The target, a DUF3828 domain-containing protein from Enterobacterales (possibly just one domain of it): MSSQVQLKNEKILLALMLFTTLSFADSNVKGAETAALNFNKWYVGQLMQDKSPLTDYSALSKYVTSDTISALKKLYSGDSNDVDIPDVDMFIKAQDYENDWKQVSVISSDFDPVCTNVYISFGAKKEHVVADCMKDKAGIWKVSSVTLIK

The starting binder, a 65-residue minibinder: MAEALAELLRRSPRAREAYEAYVERRRRAGLEVIDPENPEPMSELEFYIQFRSFIEAYGLEDLLQ

Predicted starting complex, target first:
């Protein structure tokens, strides 16, 4: 309980990097997990309202890296052709969602040199799982790419 | 993009070393890798994004002329 309150306040903490951040980089991992969770809840929520979040670039920019948005714009712009359009949504890794997919959970996270990977499950049974490749862009964690785990 | 990655790996020992490290780390985490010989599981969009992420992570931008 107190560590979560401490971590929230500690994002201004570079002066407090004395030992808390070095002994535990928990605030950065929690930031990536929170950002991934918030994105997926928002994204599925938009889909369930019959909106088109995949091409809502202004809204996506809060959650998704600019490189990825640029690639989406290129793919879905007026000069794209339908032959290049993927059959599955790149963010949820499925053609359709189930009604309980607004129940989004963080399973775990793992660091590699490319990004911090956050494993996200959709649905109460947690049978659909993706890994969000999260990148820290100027102190803001954003989704770069998504891998289907199963 | 698979052809671009394959060409990079053919011409650059530095890129091959980075790619070997990338593959080892990502497979240990249970994640897919960009594979120039078997790109098909990924869409072109996803391959492109991950290829750029690989280049950025290993500091290989200078090799993309």
């Amino acid at each position: 309980m107190s560590s979560q309150v401490q971590l929230k306040n500690e994002k201004i903490l570079l002066a407090l990097m004395l030992f808390t951040t070095l002994s535990f980089a928990d605030s950065n991992v929690k930031g990536a997990e929170t950002a991934a969770l918030n994105f997926n809840k928002w994204y599925v929520g938009q889909l369930m309202q019959d909106k088109s979040p995949l091409t809502d670039y202004s809204a996506l920019s809060k959650y998704v890296t600019s490189d990825t948005i640029s690639a989406l714009k290129k793919l879905y712009s007026g000069d794209s052709n339908d032959v290049d359009i993927p059959d599955v949504d790149m963010f949820i890794k499925a053609q359709d969602y189930e009604n309980d997919w607004k129940q989004v959970s963080v399973i775990s996270s793992d660091f590699d040199p490319v990004c911090t990977n956050v494993y996200i499950s959709f649905g109460a049974k947690k049978e659909h799982v993706v890994a969000d490749c999260m990148k820290d862009k100027a102190g803001i964690w954003k989704v770069s790419s998504v891998t289907l785990i199963k | 993009m698979a052809e671009a990655l394959a060409e990079l790996l053919r011409r650059s020992p530095r890129a091959r070393e980075a790619y070997e490290a990338y593959v080892e780390r990502r497979r240990r985490a249970g994640l897919e890798v960009i594979d120039p010989e078997n790109p098909e599981p990924m869409s072109e969009l996803e391959f492109y994004i991950q290829f750029r992420s690989f280049i950025e992570a290993y500091g290989l931008e200078d090799l993309l002329q």

The site has two sides. On one, the binder's third helix lies against the target's helical residues Thr68, Ala71 and Leu75 and the loop residue Met90, with charged groups such as Asp67, Lys74, Asp84 and Lys93 nearby. On the other, the binder's second helix and the loop after it meet strands carrying Asp112, Asn117, Tyr119 and Thr147. The target's Pro113 and Val114 touch both binder helices, and its Lys135 and Lys137 face the far end of the third. Every residue mentioned with a number of 67 or above belongs to the target, and the rest belong to the binder.

All the structures and outcomes here are computed predictions, with no experiment to back them up. Each candidate is made from the best design so far, the template, and compared with it. The starting binder is the first template.

The effect of Glu46 to Lys on predicted binding is a large reduction. In the template, this third-helix glutamate forms a salt bridge with the target's Lys93. The candidate has no reliable placement on the target, so its contacts can't be read, but the likely problem is that an attraction has become a repulsion between two lysines.

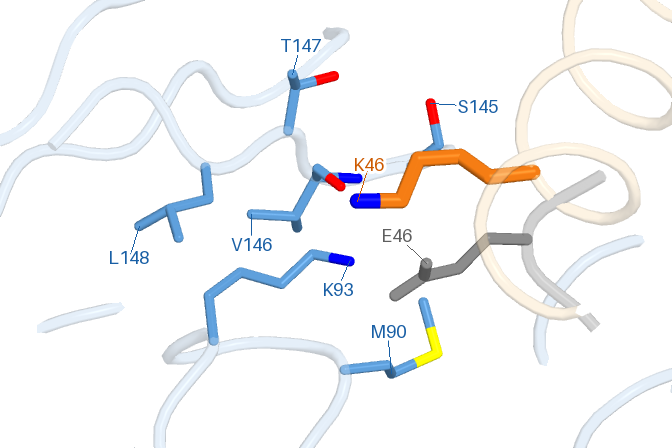
Glu46 to Lys, laid onto the template's pose near Lys93, Met90 and Val146, with the old side chain gray, the new one orange and target residues blue. Each close-up shows one of several predicted models, with close polar atoms joined by dashes; some don't hold up in repeat predictions, and the text doesn't count them.

Here's what Arg26 to Ser does in the model: it lowers affinity sharply. The arginine reaches from the second helix to pair with the target's Asp112. Serine is short and uncharged, so it presumably can't replace that salt bridge, and no convincing complex emerges.

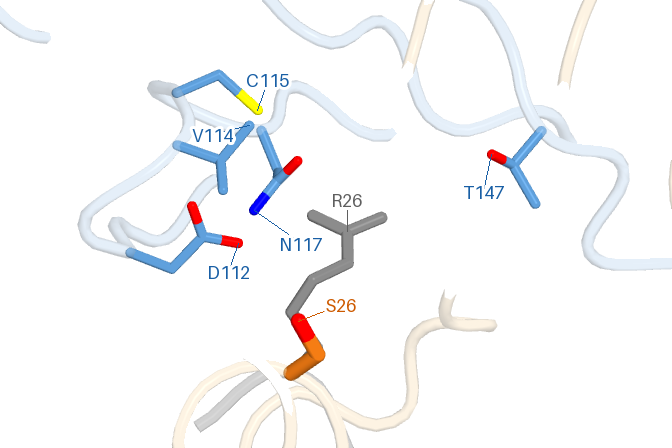
Arg26 to Ser, with the target's Asp112, Asn117 and Thr147.

When it comes to Leu31 to Phe, predicted binding gets much worse. The leucine sits in the loop after the second helix, resting against the target's Asn117 and Tyr119. Phenylalanine is also hydrophobic, but its rigid ring may not fit the same space. With the candidate's position uncertain, that remains a guess.

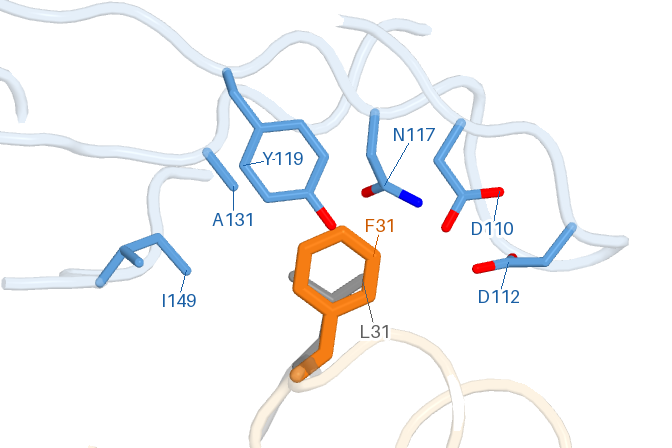
Leu31 to Phe, with the target's Asn117, Tyr119 and Ile149.

Changing Arg25 to Glu and Leu45 to Gly together seems to hurt predicted binding. Arg25, on the second helix, lies against the target's Pro113, while Leu45, on the third, covers Ala71, Leu75 and Met90. Glycine gives up that hydrophobic side chain and tends to weaken helices, and glutamate brings negative charge toward the target's Asp112. Either could be responsible, and the model offers no dependable pose to inspect.

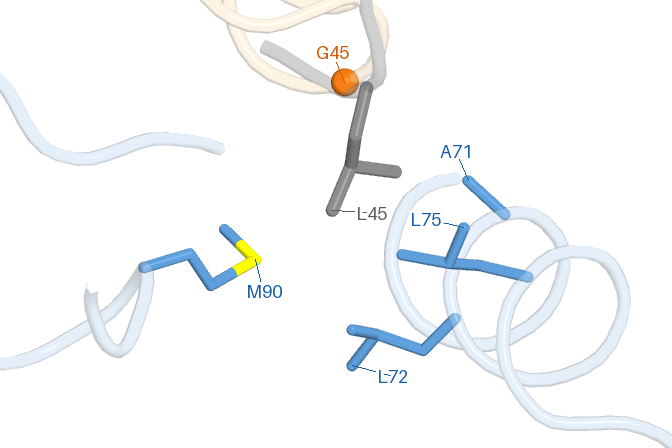
Leu45 to Gly, laid onto the template's pose beside the target's Ala71, Leu72, Leu75 and Met90.

For Leu31 to Asn, the computed effect on binding is a large loss. Asparagine is close to leucine in size but polar, a poorer partner for the ring of the target's Tyr119, and the binder again finds no clear placement. With phenylalanine also faring badly, this position seems to care about both shape and hydrophobicity.

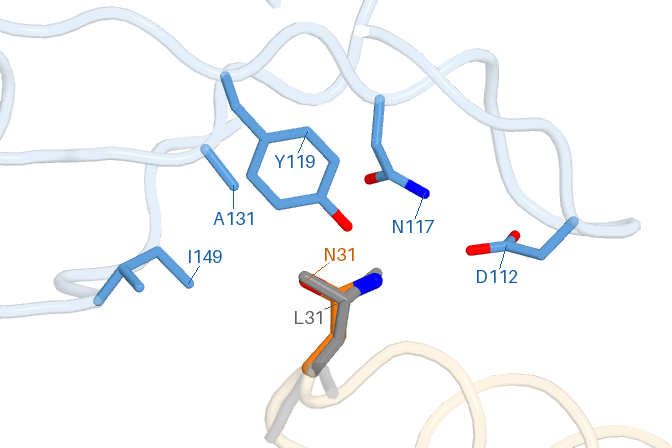
Leu31 to Asn, with the target's Asn117, Tyr119 and Ala131.

Here's what Arg26 to Lys is expected to do: lower affinity. Lysine keeps the positive charge and costs less than serine does, yet the docking is still uncertain. Arginine's longer reach and flat guanidinium group, which can offer paired hydrogen bonds to a carboxylate, may be what suits the target's Asp112.

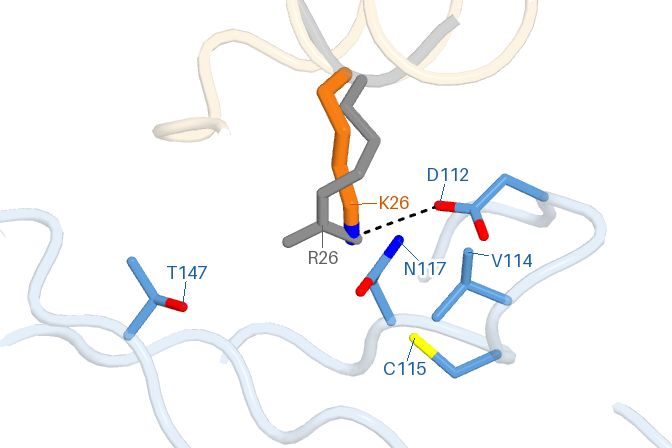
Arg26 to Lys, with the target's Asp112, Cys115 and Thr147.

With Ala57 to Ile, modelled binding gets worse. The alanine, late in the third helix, sits directly against the target's Val114. A branched side chain may crowd that contact and push the helix away, though the predicted arrangement is too unsure to show it.

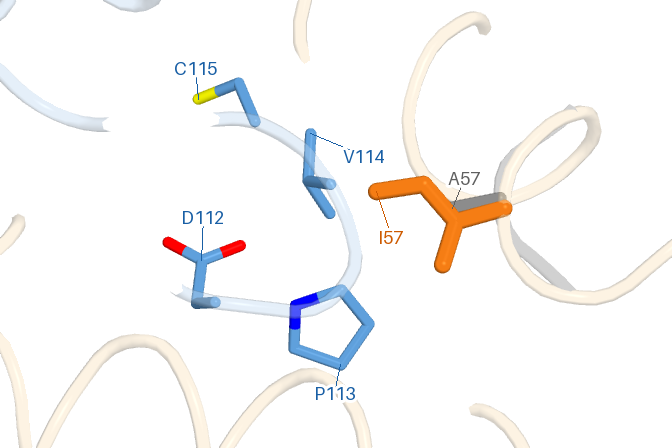
Ala57 to Ile, laid onto the template's pose next to the target's Pro113 and Val114.

The Ala29 to Glu change seems to hurt in the prediction. This second-helix alanine hydrogen-bonds to the target's Tyr119 through its backbone, something glutamate could also do in principle. The candidate has no trustworthy pose, and one possible cause is the new negative charge near the target's Asp110.

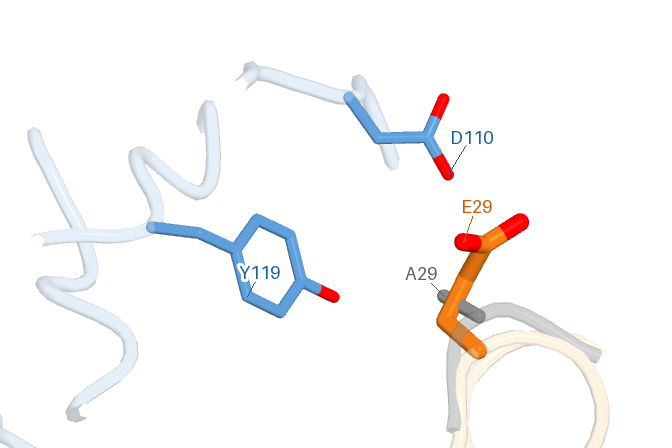
Ala29 to Glu, with the target's Asp110 and Tyr119.

Judged against the template, Ala57 to Tyr brings a reduction in predicted binding. A large ring replaces the methyl group touching the target's Val114, and the model can't settle on a complex. Two larger residues of different shapes have now lost here, which suggests there is little spare room.

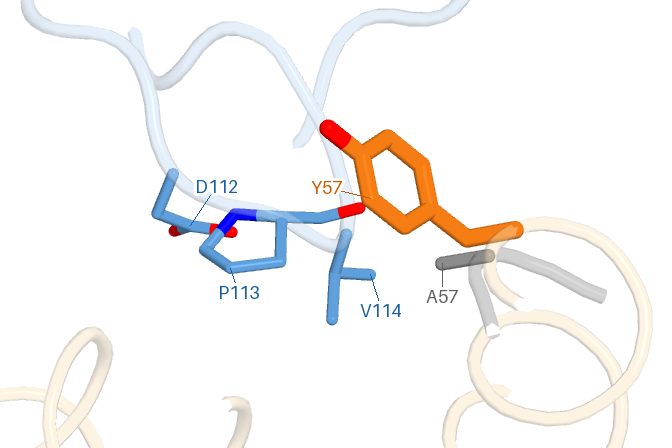
Ala57 to Tyr, with the target's Asp112, Pro113 and Val114.

Here's what Tyr58 to Phe does to computed affinity: it raises it. Both rings lie against the target's Pro113 from the third helix, so the hydroxyl appears dispensable beside this nonpolar partner. Elsewhere, Arg26 adds close contact with Asp112, while Ala29 loses its hydrogen bond to Tyr119 and Leu31 leaves Asn117. These shifts don't clearly explain the gain. The candidate becomes the template.

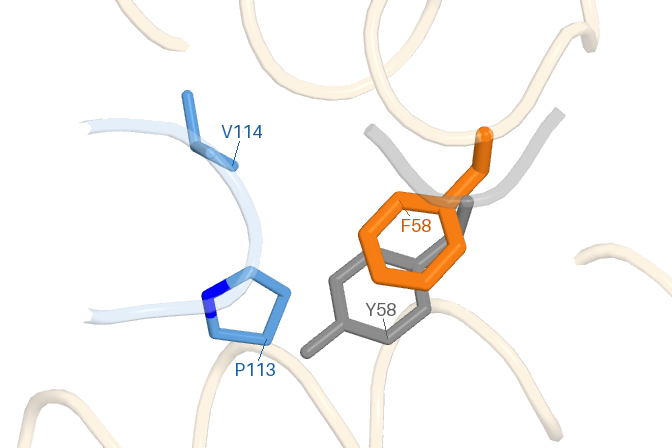
Tyr58 to Phe, with the target's Pro113 and Val114.

When it comes to Leu31 to Val plus Tyr48 to Phe, predicted binding gets worse. In the template, Leu31 touches the target's Tyr119 and Thr147, and the shorter valine keeps only Thr147. On the third helix, Phe48 meets Ala71 just as the tyrosine does. Ala29 regains its hydrogen bond, but Leu45 loses Met90. A cost from valine would fit the other results at position 31, though the two mutations can't be separated.

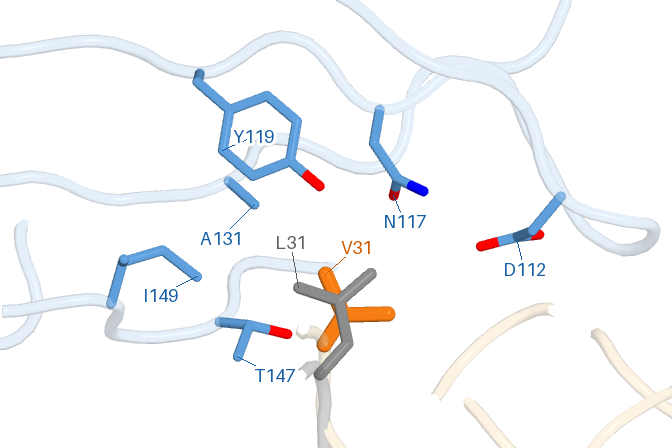
Leu31 to Val, with the target's Tyr119, Thr147 and Ile149.

The Ser53 to Asp change seems to help modelled binding. This third-helix serine hydrogen-bonds to the target's Lys135 and Ser144. Aspartate keeps the bond to Ser144 and makes a salt bridge with Lys135, which the binder's Glu56 gives up. A short acid seems well placed to serve both partners, and Asp53 joins Phe58 in the template.

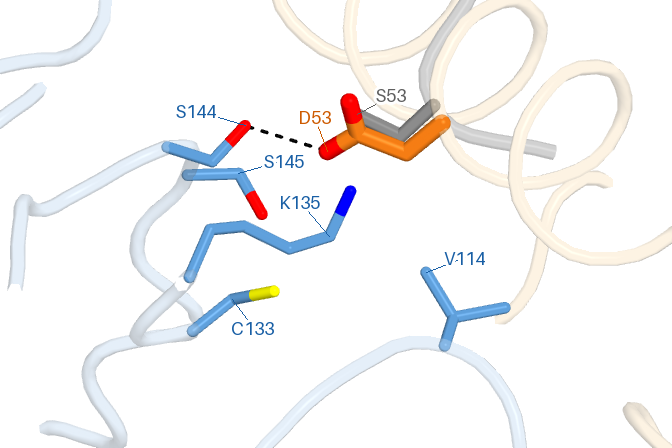
Ser53 to Asp, with the target's Lys135, Ser144 and Ser145.

The predicted effect of Leu45 to Trp with Glu56 to Asp is a large reduction in binding. Tryptophan keeps leucine's contacts and adds the target's Thr68 and Leu72, but the binder's Ile49 loses Met90. Further along the third helix, Glu56 sits near the like-charged Asp67, and its shorter replacement only grazes Lys135. The big ring may disturb the packing, or the aspartate may reach too little. Either way, touching more of the target doesn't guarantee a better design.

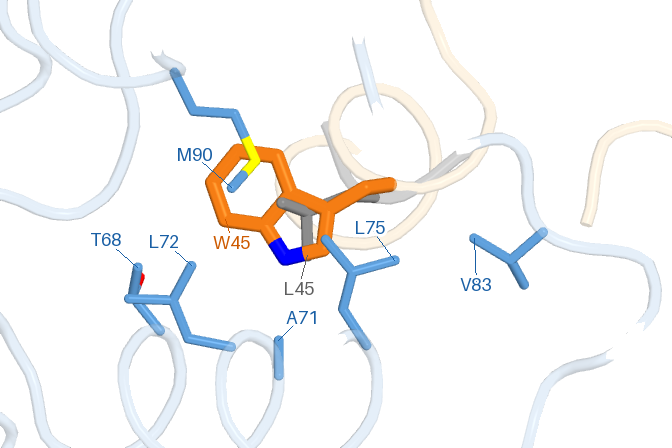
Leu45 to Trp, with the target's Thr68, Ala71, Leu72, Leu75 and Met90.

Here's what Leu45 to Ile and Tyr48 to Glu do together: they raise predicted affinity. Isoleucine holds the target's Ala71 and Leu75 and trades Met90 for Leu72. Glu48 exchanges the tyrosine's contact with Ala71 for a salt bridge to Lys74, and Glu56 recovers Lys135 and moves clear of Asp67. There are costs, as Arg52 ends up near Lys74, Ile49 leaves Met90 and Arg26 loses a hydrogen bond to Thr147. A compact hydrophobic residue beside a new charge pair is a plausible reason for the gain, but neither is tested alone. Both enter the template.

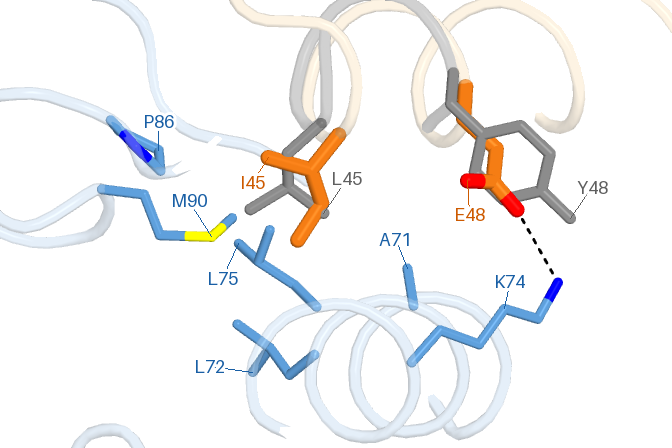
Leu45 to Ile and Tyr48 to Glu, with the target's Ala71, Leu72, Lys74 and Leu75.

With Ala21 to Arg, computed binding stays about where it was. This second-helix position only skims the target's Pro113 with either side chain, so the added charge apparently finds no partner. The template keeps alanine.

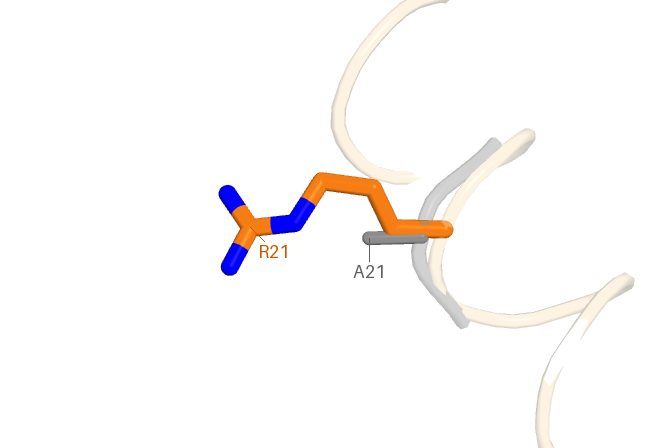
Ala21 to Arg, with no target residue close enough to be drawn.

Pairing Glu46 to Gln with Phe54 to Ile seems to hurt predicted binding badly. Glutamine drops the salt bridge with the target's Lys93 and hydrogen-bonds to the backbone of Val146 instead. Position 54, on the third helix, hardly reaches Val114 before or after. Ile49 gains Ser145 and two like-charge encounters disappear, without making up the loss. The missing negative charge is the natural suspect, given the result with Lys46, but Ile54 could also unsettle the binder's own fold.

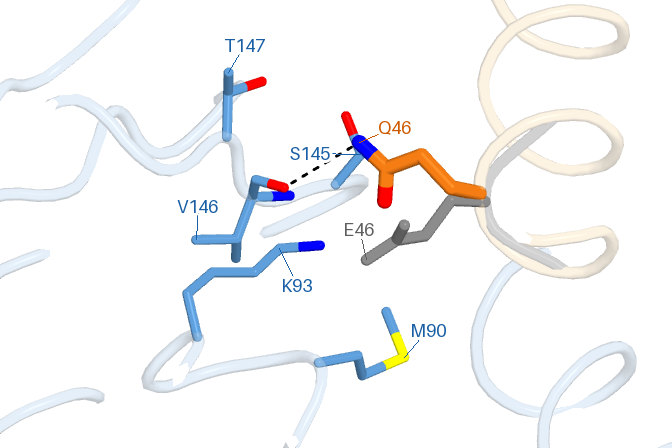
Glu46 to Gln, with the target's Lys93, Val146 and Thr147.

The effect of Glu46 to Tyr with Glu56 to Asp is a steep fall in modelled binding. Tyrosine spreads across the target's Pro86, Met90 and Lys93 and hydrogen-bonds to that lysine, but it can't form a salt bridge. Asp56 keeps Lys135 and loses Lys137. Each mutation therefore removes a charge pair, and the added packing evidently doesn't compensate.

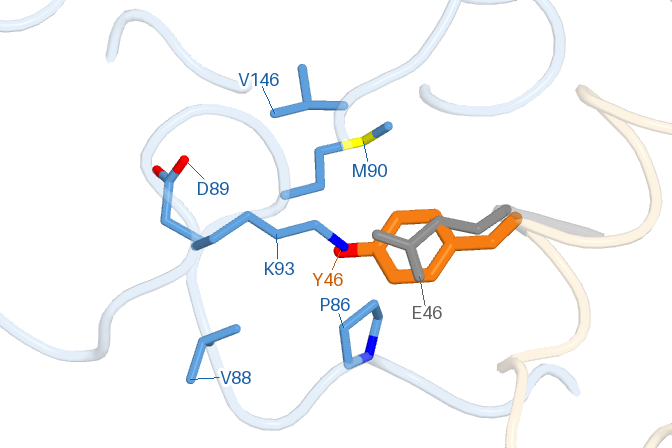
Glu46 to Tyr, with the target's Pro86, Met90 and Lys93.

Here's what Phe54 to Tyr does to expected affinity: it leaves it essentially unchanged. Both rings are at the very edge of contact with the target's Val114, so the hydroxyl probably has little to do. Glu56 drifts back toward Asp67 without an evident penalty, and the template keeps phenylalanine.

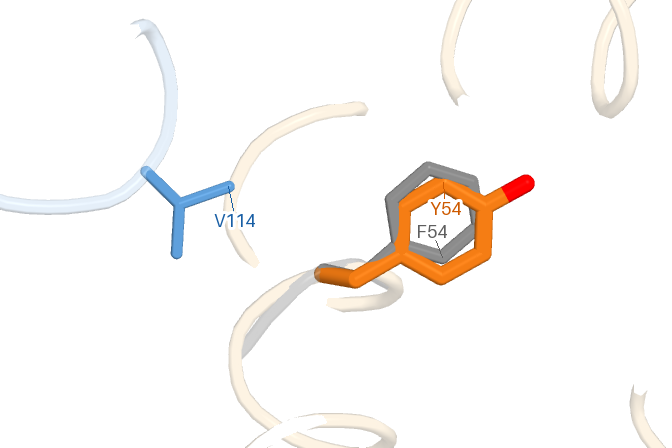
Phe54 to Tyr, with the target's Val114.

When it comes to Glu44 to Pro and Glu46 to Asp, predicted binding gets better. Glu44, at the start of the third helix, sits close to the target's Asp84. Proline removes that like-charge pairing, makes little contact itself, and is often comfortable in a helix's first turn. Asp46 preserves the salt bridge to Lys93, unlike the other replacements there. Arg26 regains Thr147 and Ile49 picks up Ser145, while Asp53 loses contact with Val114 and Glu56 approaches Asp67. Relieving repulsion while keeping the bridge may explain the gain, though the credit belongs to the pair. Both are kept.

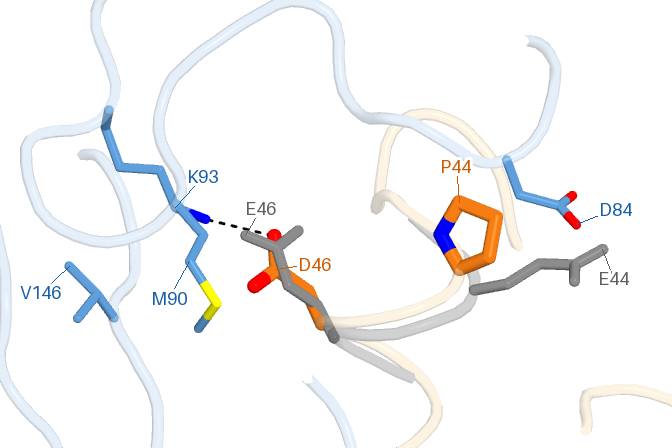
Glu44 to Pro and Glu46 to Asp, with the target's Asp84, Met90 and Lys93.

That candidate is the best design overall. It carries Pro44, Ile45, Asp46, Glu48, Asp53 and Phe58, has a confidently modelled interface, and is predicted to bind far better than the starting binder.

Its sequence: MAEALAELLRRSPRAREAYEAYVERRRRAGLEVIDPENPEPMSPIDFEIQFRDFIEAFGLEDLLQ

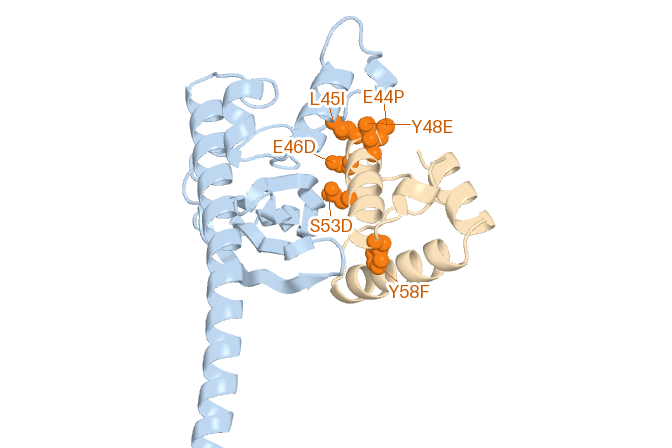
The whole final complex, with the target pale blue, the binder pale orange and the side chains that differ from the start as orange spheres.

For this target, the predictions favor a third helix with a compact hydrophobic center and acids around it. The binder's Ile45 and Ile49 together cover the target's Thr68, Ala71, Leu72, Leu75 and Met90. Position 46 appears to need an acid for Lys93, since every candidate without one falls far behind. The best design also pairs Glu48 with Lys74 and Glu56 with Lys137. Aspartate is favored at 53, where it hydrogen-bonds to Ser144, although its bridge to Lys135 is absent from the final model.

On the other side of the site, the predictions favor arginine at 26 for the target's Asp112 and leucine at 31 against the strands. Around Pro113 and Val114, where the binder's Tyr22 and Arg25 also rest, they favor a small alanine at 57 and phenylalanine at 58. Positions 21 and 54 offer little in the single mutations tried.

The predictions argue against bulk at 57, glutamate at 29, and a ring or polar amide at 31. Glycine or tryptophan at 45, aspartate at 56, glutamate at 25 and an acid at 44 facing Asp84 also look unpromising, with less certainty because each is changed only alongside another mutation. Throughout, a side chain of matching size and charge tends to fare better in the model than one that simply touches more of the target.